Nanobody variants against a Rieske domain protein

A tryptophan, set in a strand between an aspartate and a phenylalanine, is the landmark of this site on the target, a Rieske domain-containing protein from Actinomycetaceae. The structures and binding effects described here are all predicted by computation, and none is measured in a laboratory.

The target sequence is: MSLQKVCQQNEIEPGEAKAVALADASGKNVRLAIIRDQAGDWFAVEELCPHGEVSLTEGEIGDCEVECWAHSAVFNLATGEATLPSPRPLITYPLTLDGDDVLVDVDAA

The binder, a nanobody, starts as: QLQLVESGGGLVQAGGSMRLSCAASRNLELLRMGWHRQAPGKQRELVAKIMGRSIYYADSVKGRFTISRDNTKNTVYLQMNSLKVEDTAVYYCAARDLSGSEEYWGQGTQVTVSS

The two are predicted to dock like this:
């Protein structure tokens, strides 16, 4: 388990998202969307929509969901489950809130 | 409807450990699950929360408490280590569905930490 800080809690309001990049254990760059849903819960997912490679940080954020703006695939942020036209589920990552810090483990996908 | 039943509370010496369990009547995978506590004369406070792969701890318990979930047993746990007298409270398990429209509470379990 290798938690890395991605932001402070006050950097993202409910319904907003932020793109970040972290290095995994092998040194590979992992692009993430840090999403705070409308209910105020936090999620870490891969940044690019599997279908169109559009940033999910620009999508419509609901309650535990994000919709890609390009082709309207909808992803469940807790499980990664996706609607068509996405060809696969969204990759999710463990996230921990530690005081004001938001931490993610990119090696536990 | 969702039923939540806490267990595992009781009396423990300061510095000791205790594990609370919250058994649910159905699968927990898509629920926002949390532990709250209410000490005498104080407001109920969120202690720990788990949602999908995201976990939160209140500052007062971080490093000492661990929330976990076993979806095969429909159970959420709160492992409490290095207990302090200040941790004395009724501990409640809570759940909210993904939409946030429904909120469910257990009956509570008393945790008493003696010095």
């Amino acid at each position: 388990m290798s938690l890395q800080k991605v932001c402070q809690q006050n950097e993202i309001e409910p319904g907003e998202a932020k793109a970040v990049a972290l290095a995994d254990a092998s040194g590979k760059n992992v692009r993430l969307a840090i999403i705070r849903d409308q209910a105020g819960d936090w999620f870490a997912v891969e940044e690019l929509c599997p279908h169109g490679e559009v940033s999910l940080t620009e999508g419509e954020i609901g309650d535990c969901e994000v919709e890609c703006w390009a082709h309207s695939a909808v992803f469940n942020l807790a499980t990664g489950e996706a609607t068509l036209p996405s060809p696969r589920p969204l990759i999710t990552y463990p996230l921990t809130l530690d005081g004001d810090d938001v931490l993610v483990d990119v090696d536990a996908a | 409807q969702l039923q939540l039943v806490e267990s595992g509370g009781g009396l423990v010496q300061a510095g000791g450990s205790m594990r609370l369990s919250c058994a649910a009547s159905r699968n927990l995978e898509l629920l926002r699950m949390g532990w709250h506590r209410q000490a005498p004369g104080k407001q109920r406070e969120l202690v720990a929360k788990i949602m999908g792969r995201s976990i939160y701890y209140a500052d007062s318990v971080k490093g000492r408490f661990t929330i976990s979930r076993d979806n095969t047993k429909n159970t959420v746990y709160l492992q409490m280590n290095s207990l302090k007298v200040e941790d004395t409270a009724v501990y409640y398990c809570a759940a909210r569905d993904l939409s946030g429209s429904e909120e469910y509470w257990g009956q509570g379990t008393q945790v008493t930490v003696s010095s």

Residues are numbered sequentially along each chain, not by an antibody scheme. Each variant is made from, and compared with, the best design so far, called the incumbent.

What does R32->W do in the binder's CDR1, given that the starting design has no reliable placement on the target from which to read contacts? The variant ranks worse, and R32 stays. The tryptophan version cannot be placed reliably either, so no contact explains the difference.

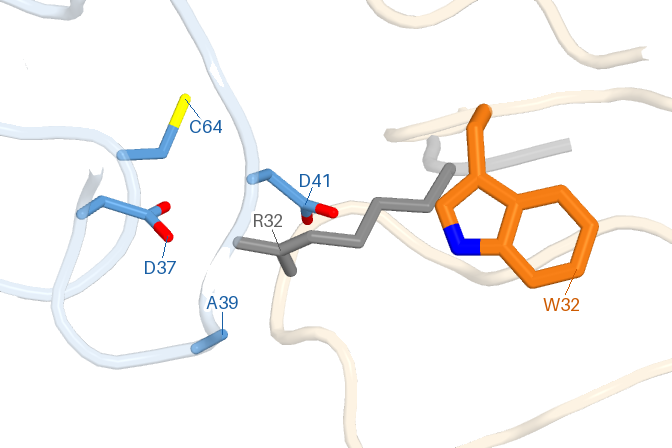
R32->W is shown near target D37, A39, D41 and C64, with the old side chain gray, the new one orange and target residues blue. Throughout, dashed lines are the polar contacts of just the one model drawn; a bond that most other predictions lack is treated as absent in the text.

How does the same unsettled design respond to Y57->S in CDR2? Predicted affinity rises, and this variant becomes the incumbent. The binder now takes a defined position, although S57 makes no lasting contact with the target. The benefit may be indirect, with removal of the bulky ring letting neighboring CDR2 residues settle against the surface.

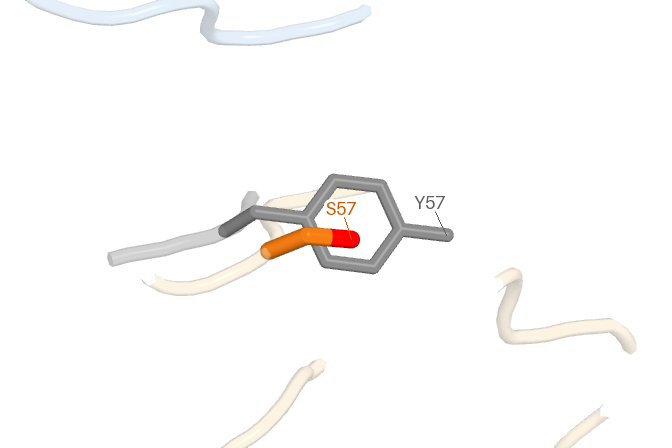
Y57->S is shown with no target residue near enough to draw.

In this incumbent, binder R32 forms a salt bridge with target D41, so what follows from R32->L? The variant is a far poorer predicted binder and is dropped. It has no dependable binding position, plausibly because leucine offers the aspartate neither a charge nor a hydrogen bond.

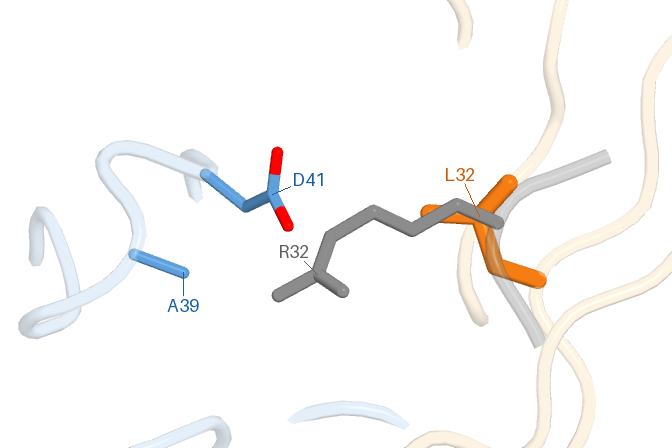
R32->L appears beside target A39 and D41.

What happens with S54->N + Y56->F in CDR2? Binder S54 hydrogen-bonds to the backbone of target W42 and rests against L95, while binder Y56 lies against target L97. Together the changes rank far worse, and neither is kept. The complex becomes uncertain, and this variant alone cannot show which change is responsible.

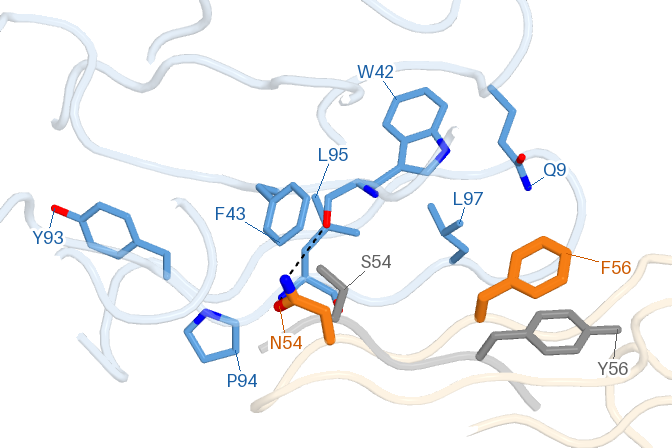
S54->N + Y56->F is shown with target residues including W42, F43, L95 and L97.

How does R32->Y fare, putting a hydroxyl-bearing ring in place of the arginine that pairs with target D41? Predicted affinity falls sharply, and the incumbent stands. No convincing arrangement of the two proteins remains. Tyrosine can donate a hydrogen bond, but its rigid ring probably cannot bring that donor to where the aspartate needs it.

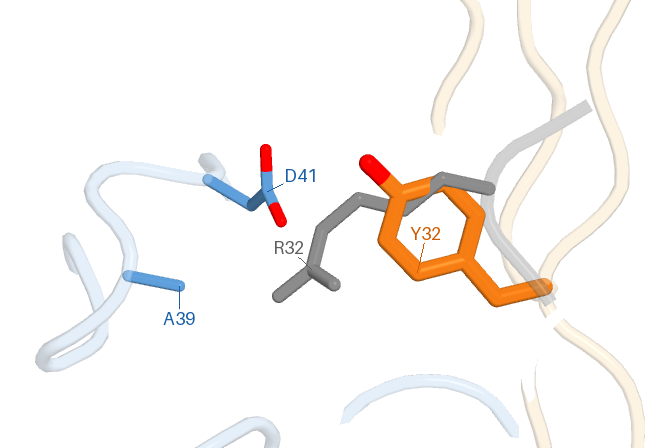
R32->Y is drawn next to target A39 and D41.

What of R32->Q, which trades the same salt-bridging arginine for a neutral amide? It ranks about the same, so R32 is retained. Q32 hydrogen-bonds to target D41, while binder I55 loses its packing against target T96. Set beside tryptophan, leucine and tyrosine, this suggests that a flexible hydrogen-bond donor matters more here than a formal positive charge.

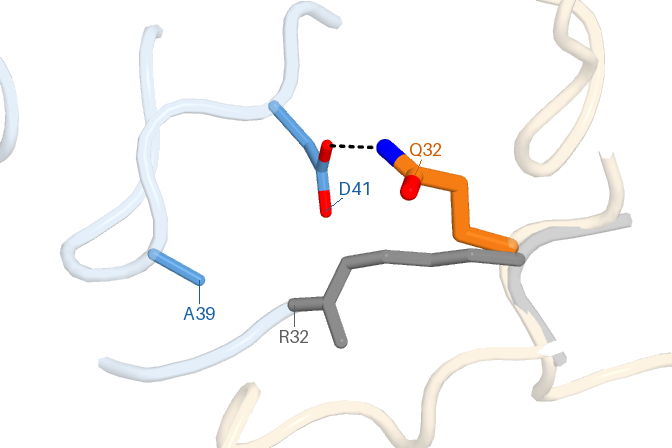
Target A39 and D41 accompany this view of R32->Q.

In CDR3, where binder L98 leans on target C64, what is the effect of L98->I? Predicted affinity is essentially unchanged, and leucine stays. Isoleucine meets the same cysteine, so this nonpolar contact seems indifferent to where the side chain branches.

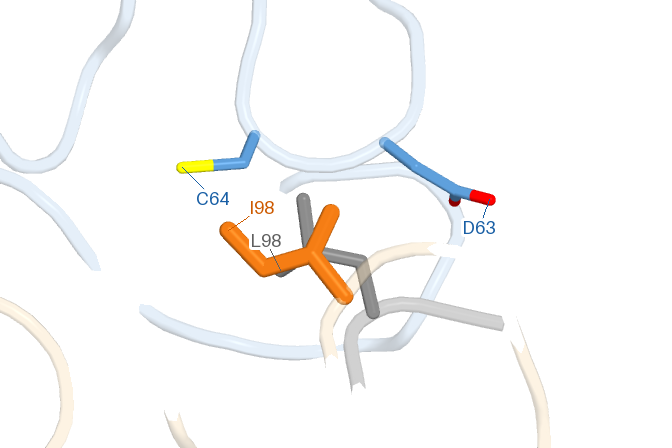
L98->I is shown near target D63 and C64.

What does S54->N do alone, replacing the serine that bonds to the target's W42 backbone and touches L95? The change is computed to be strongly unfavorable and is discarded. The binder again lacks a reliable placement, so asparagine is enough to account for the earlier paired result, leaving the effect of Y56->F unknown. Its flat amide, held close to the backbone, may fit poorly where the small hydroxyl sits.

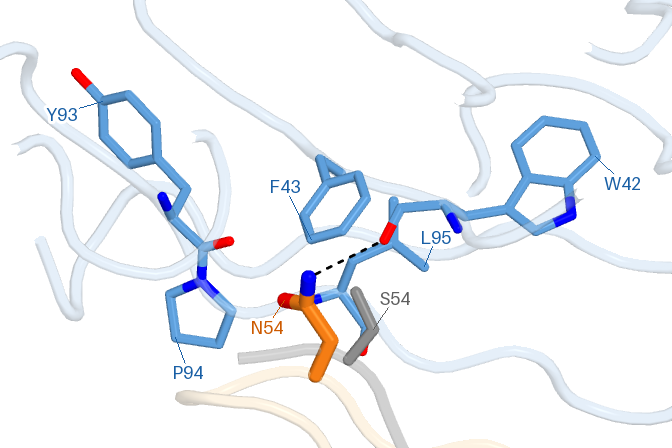
S54->N appears among target W42, F43, Y93, P94 and L95.

Binder M51 in CDR2 lies against target D41, F43 and C64, so how does M51->H compare? This variant is expected to be a much weaker binder and is not kept. It yields no trustworthy complex. A rigid, polar imidazole is probably a poor match for the nonpolar surface that the phenylalanine and cysteine present.

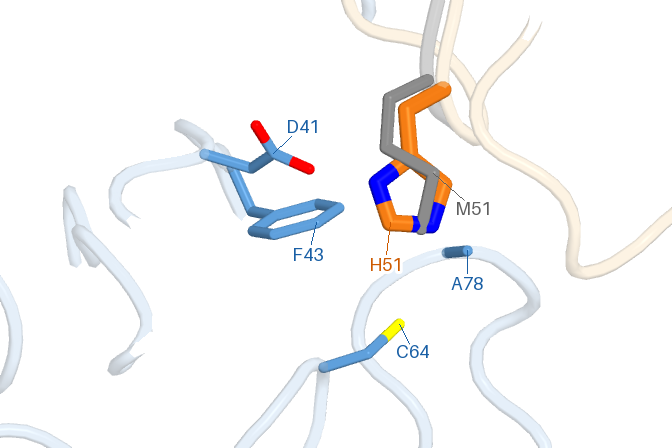
M51->H is drawn with target D41, F43, C64 and A78.

What comes of L98->F, placing an aromatic ring where leucine meets target C64? The ranking hardly moves, and the incumbent remains. F98 still contacts C64, and binder K49 gains a salt bridge with target D41. However, binder R53 loses a hydrogen bond to target T92, and binder I55 no longer rests on target T96. The gains and losses may roughly cancel.

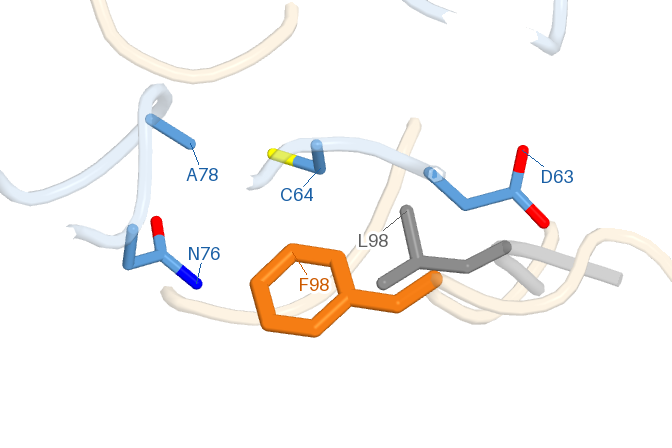
L98->F is shown beside target D63, C64, N76 and A78.

How does M51->V turn out, with a short, branched side chain replacing the methionine that spans target D41, F43 and C64? Predicted affinity rises greatly, making this the new incumbent. V51 keeps only the F43 contact. Elsewhere, binder K49 gains a salt bridge with target D41 and binder L98 reaches target A78, while the contact of binder E29 with target T79 and the hydrogen bond of binder R53 to target T92 disappear. A compact nonpolar residue may let the surrounding loops seat better, even though it touches less itself.

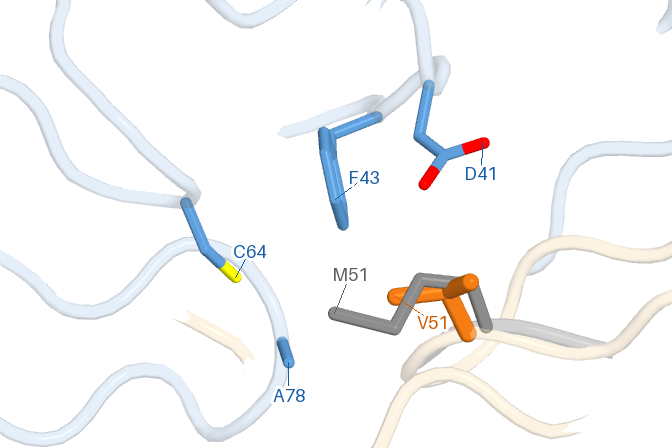
M51->V appears with target D41, F43, C64 and A78.

What does S54->T do, adding a methyl group to the serine that contacts target L95 and bonds to the W42 backbone? The change is computed to be about neutral and is not carried forward. T54 preserves the hydrogen bond and packs against W42 instead of L95. Keeping the hydroxyl likely explains why the two residues are nearly interchangeable.

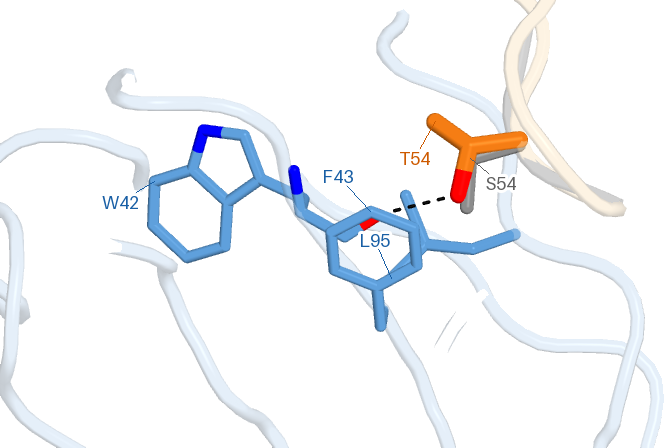
S54->T is drawn near target W42, F43 and L95.

Binder S99 in CDR3 grazes target D63, so what results from S99->G? The variant ranks far worse, and serine stays. The G99 backbone hydrogen-bonds to D63, and binder R32 gains a salt bridge with D63 and packing against target D41, while binder L98 loses touch with target A78. These contacts do not readily explain so large a drop, though glycine may make the loop too flexible.

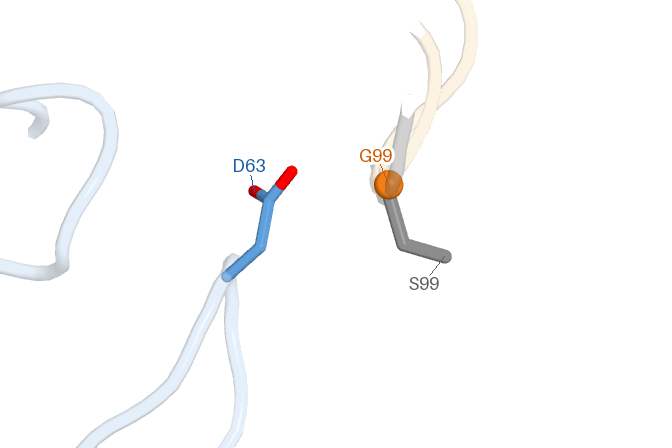
S99->G is shown alongside target D63.

What about R96->W, also in CDR3, where the arginine makes only glancing contact with target A39? The result is a much poorer predicted binder, which is set aside. W96 has no persistent target contact, and binder E29 regains its contact with target T79. The interface offers no clear cause, and an effect on the loop's own shape is only a possibility.

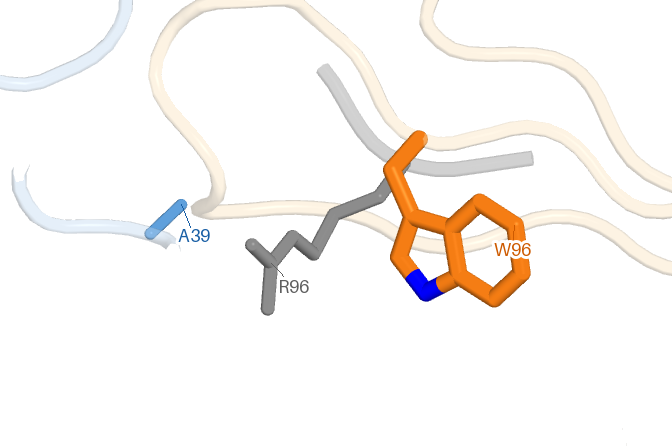
R96->W appears next to target A39.

How does L28->V + S54->Q fare? Binder L28 in CDR1 has no stable contact with the target, while binder S54 still bonds to the target's W42 backbone and touches L95. The variant is expected to be a stronger binder and becomes the incumbent with both changes. V28 likewise makes no lasting contact. Q54 keeps the backbone bond, adds a hydrogen bond to target D41, and lies against D41, W42, L95 and L97. Binder E29 and V51 pick up target T79 and D41 respectively, and binder I55 loses its packing on target T96. Glutamine's extra reach may position its amide where asparagine's cannot go, but neither change is tested alone, so the credit belongs to the pair.

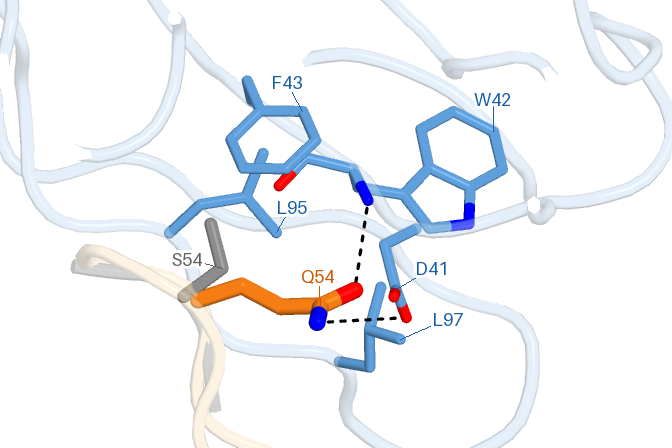
S54->Q is shown among target D41, W42, F43, L95 and L97.

What follows from Q54->D, replacing the glutamine that hydrogen-bonds to target D41 and W42 and also contacts L95 and L97? Predicted affinity falls steeply, and Q54 is kept. The binder can no longer be placed with confidence. Aspartate shares asparagine's short, branched shape and normally cannot donate a side-chain hydrogen bond, and its charge would probably repel D41.

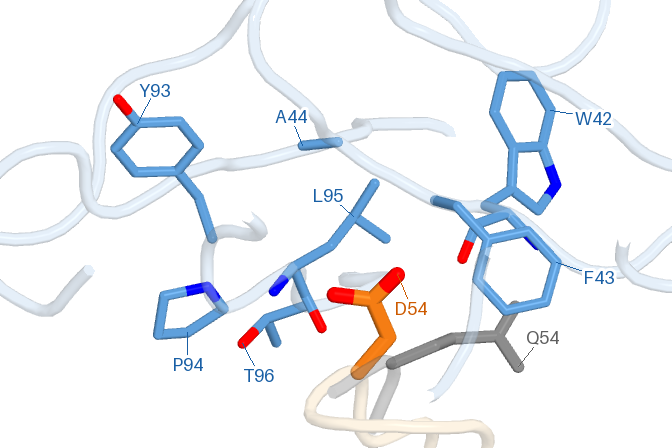
Q54->D is laid onto the earlier design's pose, near target residues including W42, F43, Y93 and L95.

The best design overall carries L28->V + M51->V + S54->Q + Y57->S. It ranks far better than the start and has a confidently predicted interface.

Its sequence is: QLQLVESGGGLVQAGGSMRLSCAASRNVELLRMGWHRQAPGKQRELVAKIVGRQIYSADSVKGRFTISRDNTKNTVYLQMNSLKVEDTAVYYCAARDLSGSEEYWGQGTQVTVSS

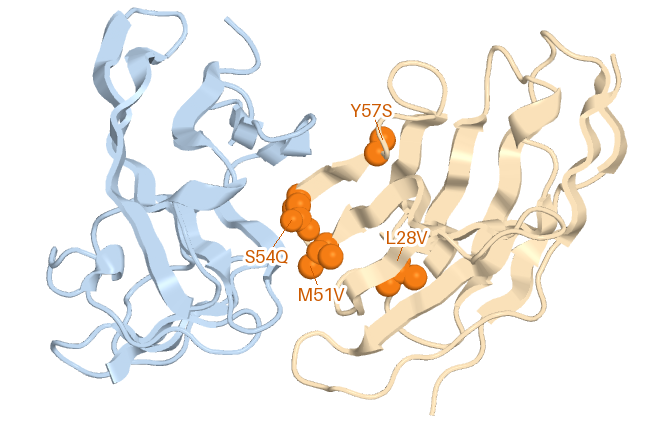
The whole final complex is shown with the target pale blue, the binder pale orange and the side chains that differ from the start as orange spheres.

The predictions favor a binder that surrounds target D41 with polar partners and lays CDR2 along the strand containing target L95 and L97. Binder R32 forms salt bridges with target D37 and D41, and binder K49 and Q54 also engage D41. The backbones of binder R53 and I55 pair with the strand, while binder Y56 covers L97. Around this core, binder E29 meets target T79, framework K62 pairs with target D98, and binder L98 rests on target C64 and A78.

On the binder, the favored side chains are a flexible donor such as arginine or glutamine at 32, a compact nonpolar residue at 51, and serine over tyrosine at 57. Position 54 accepts a small hydroxyl or glutamine, the latter ranking best in company with V28, and position 98 tolerates leucine, isoleucine or phenylalanine. The predictions argue against leucine or aromatic rings at 32, histidine at 51, and asparagine or aspartate at 54. They also disfavor tryptophan at 96 and glycine at 99, even though the original residues there only brush the target.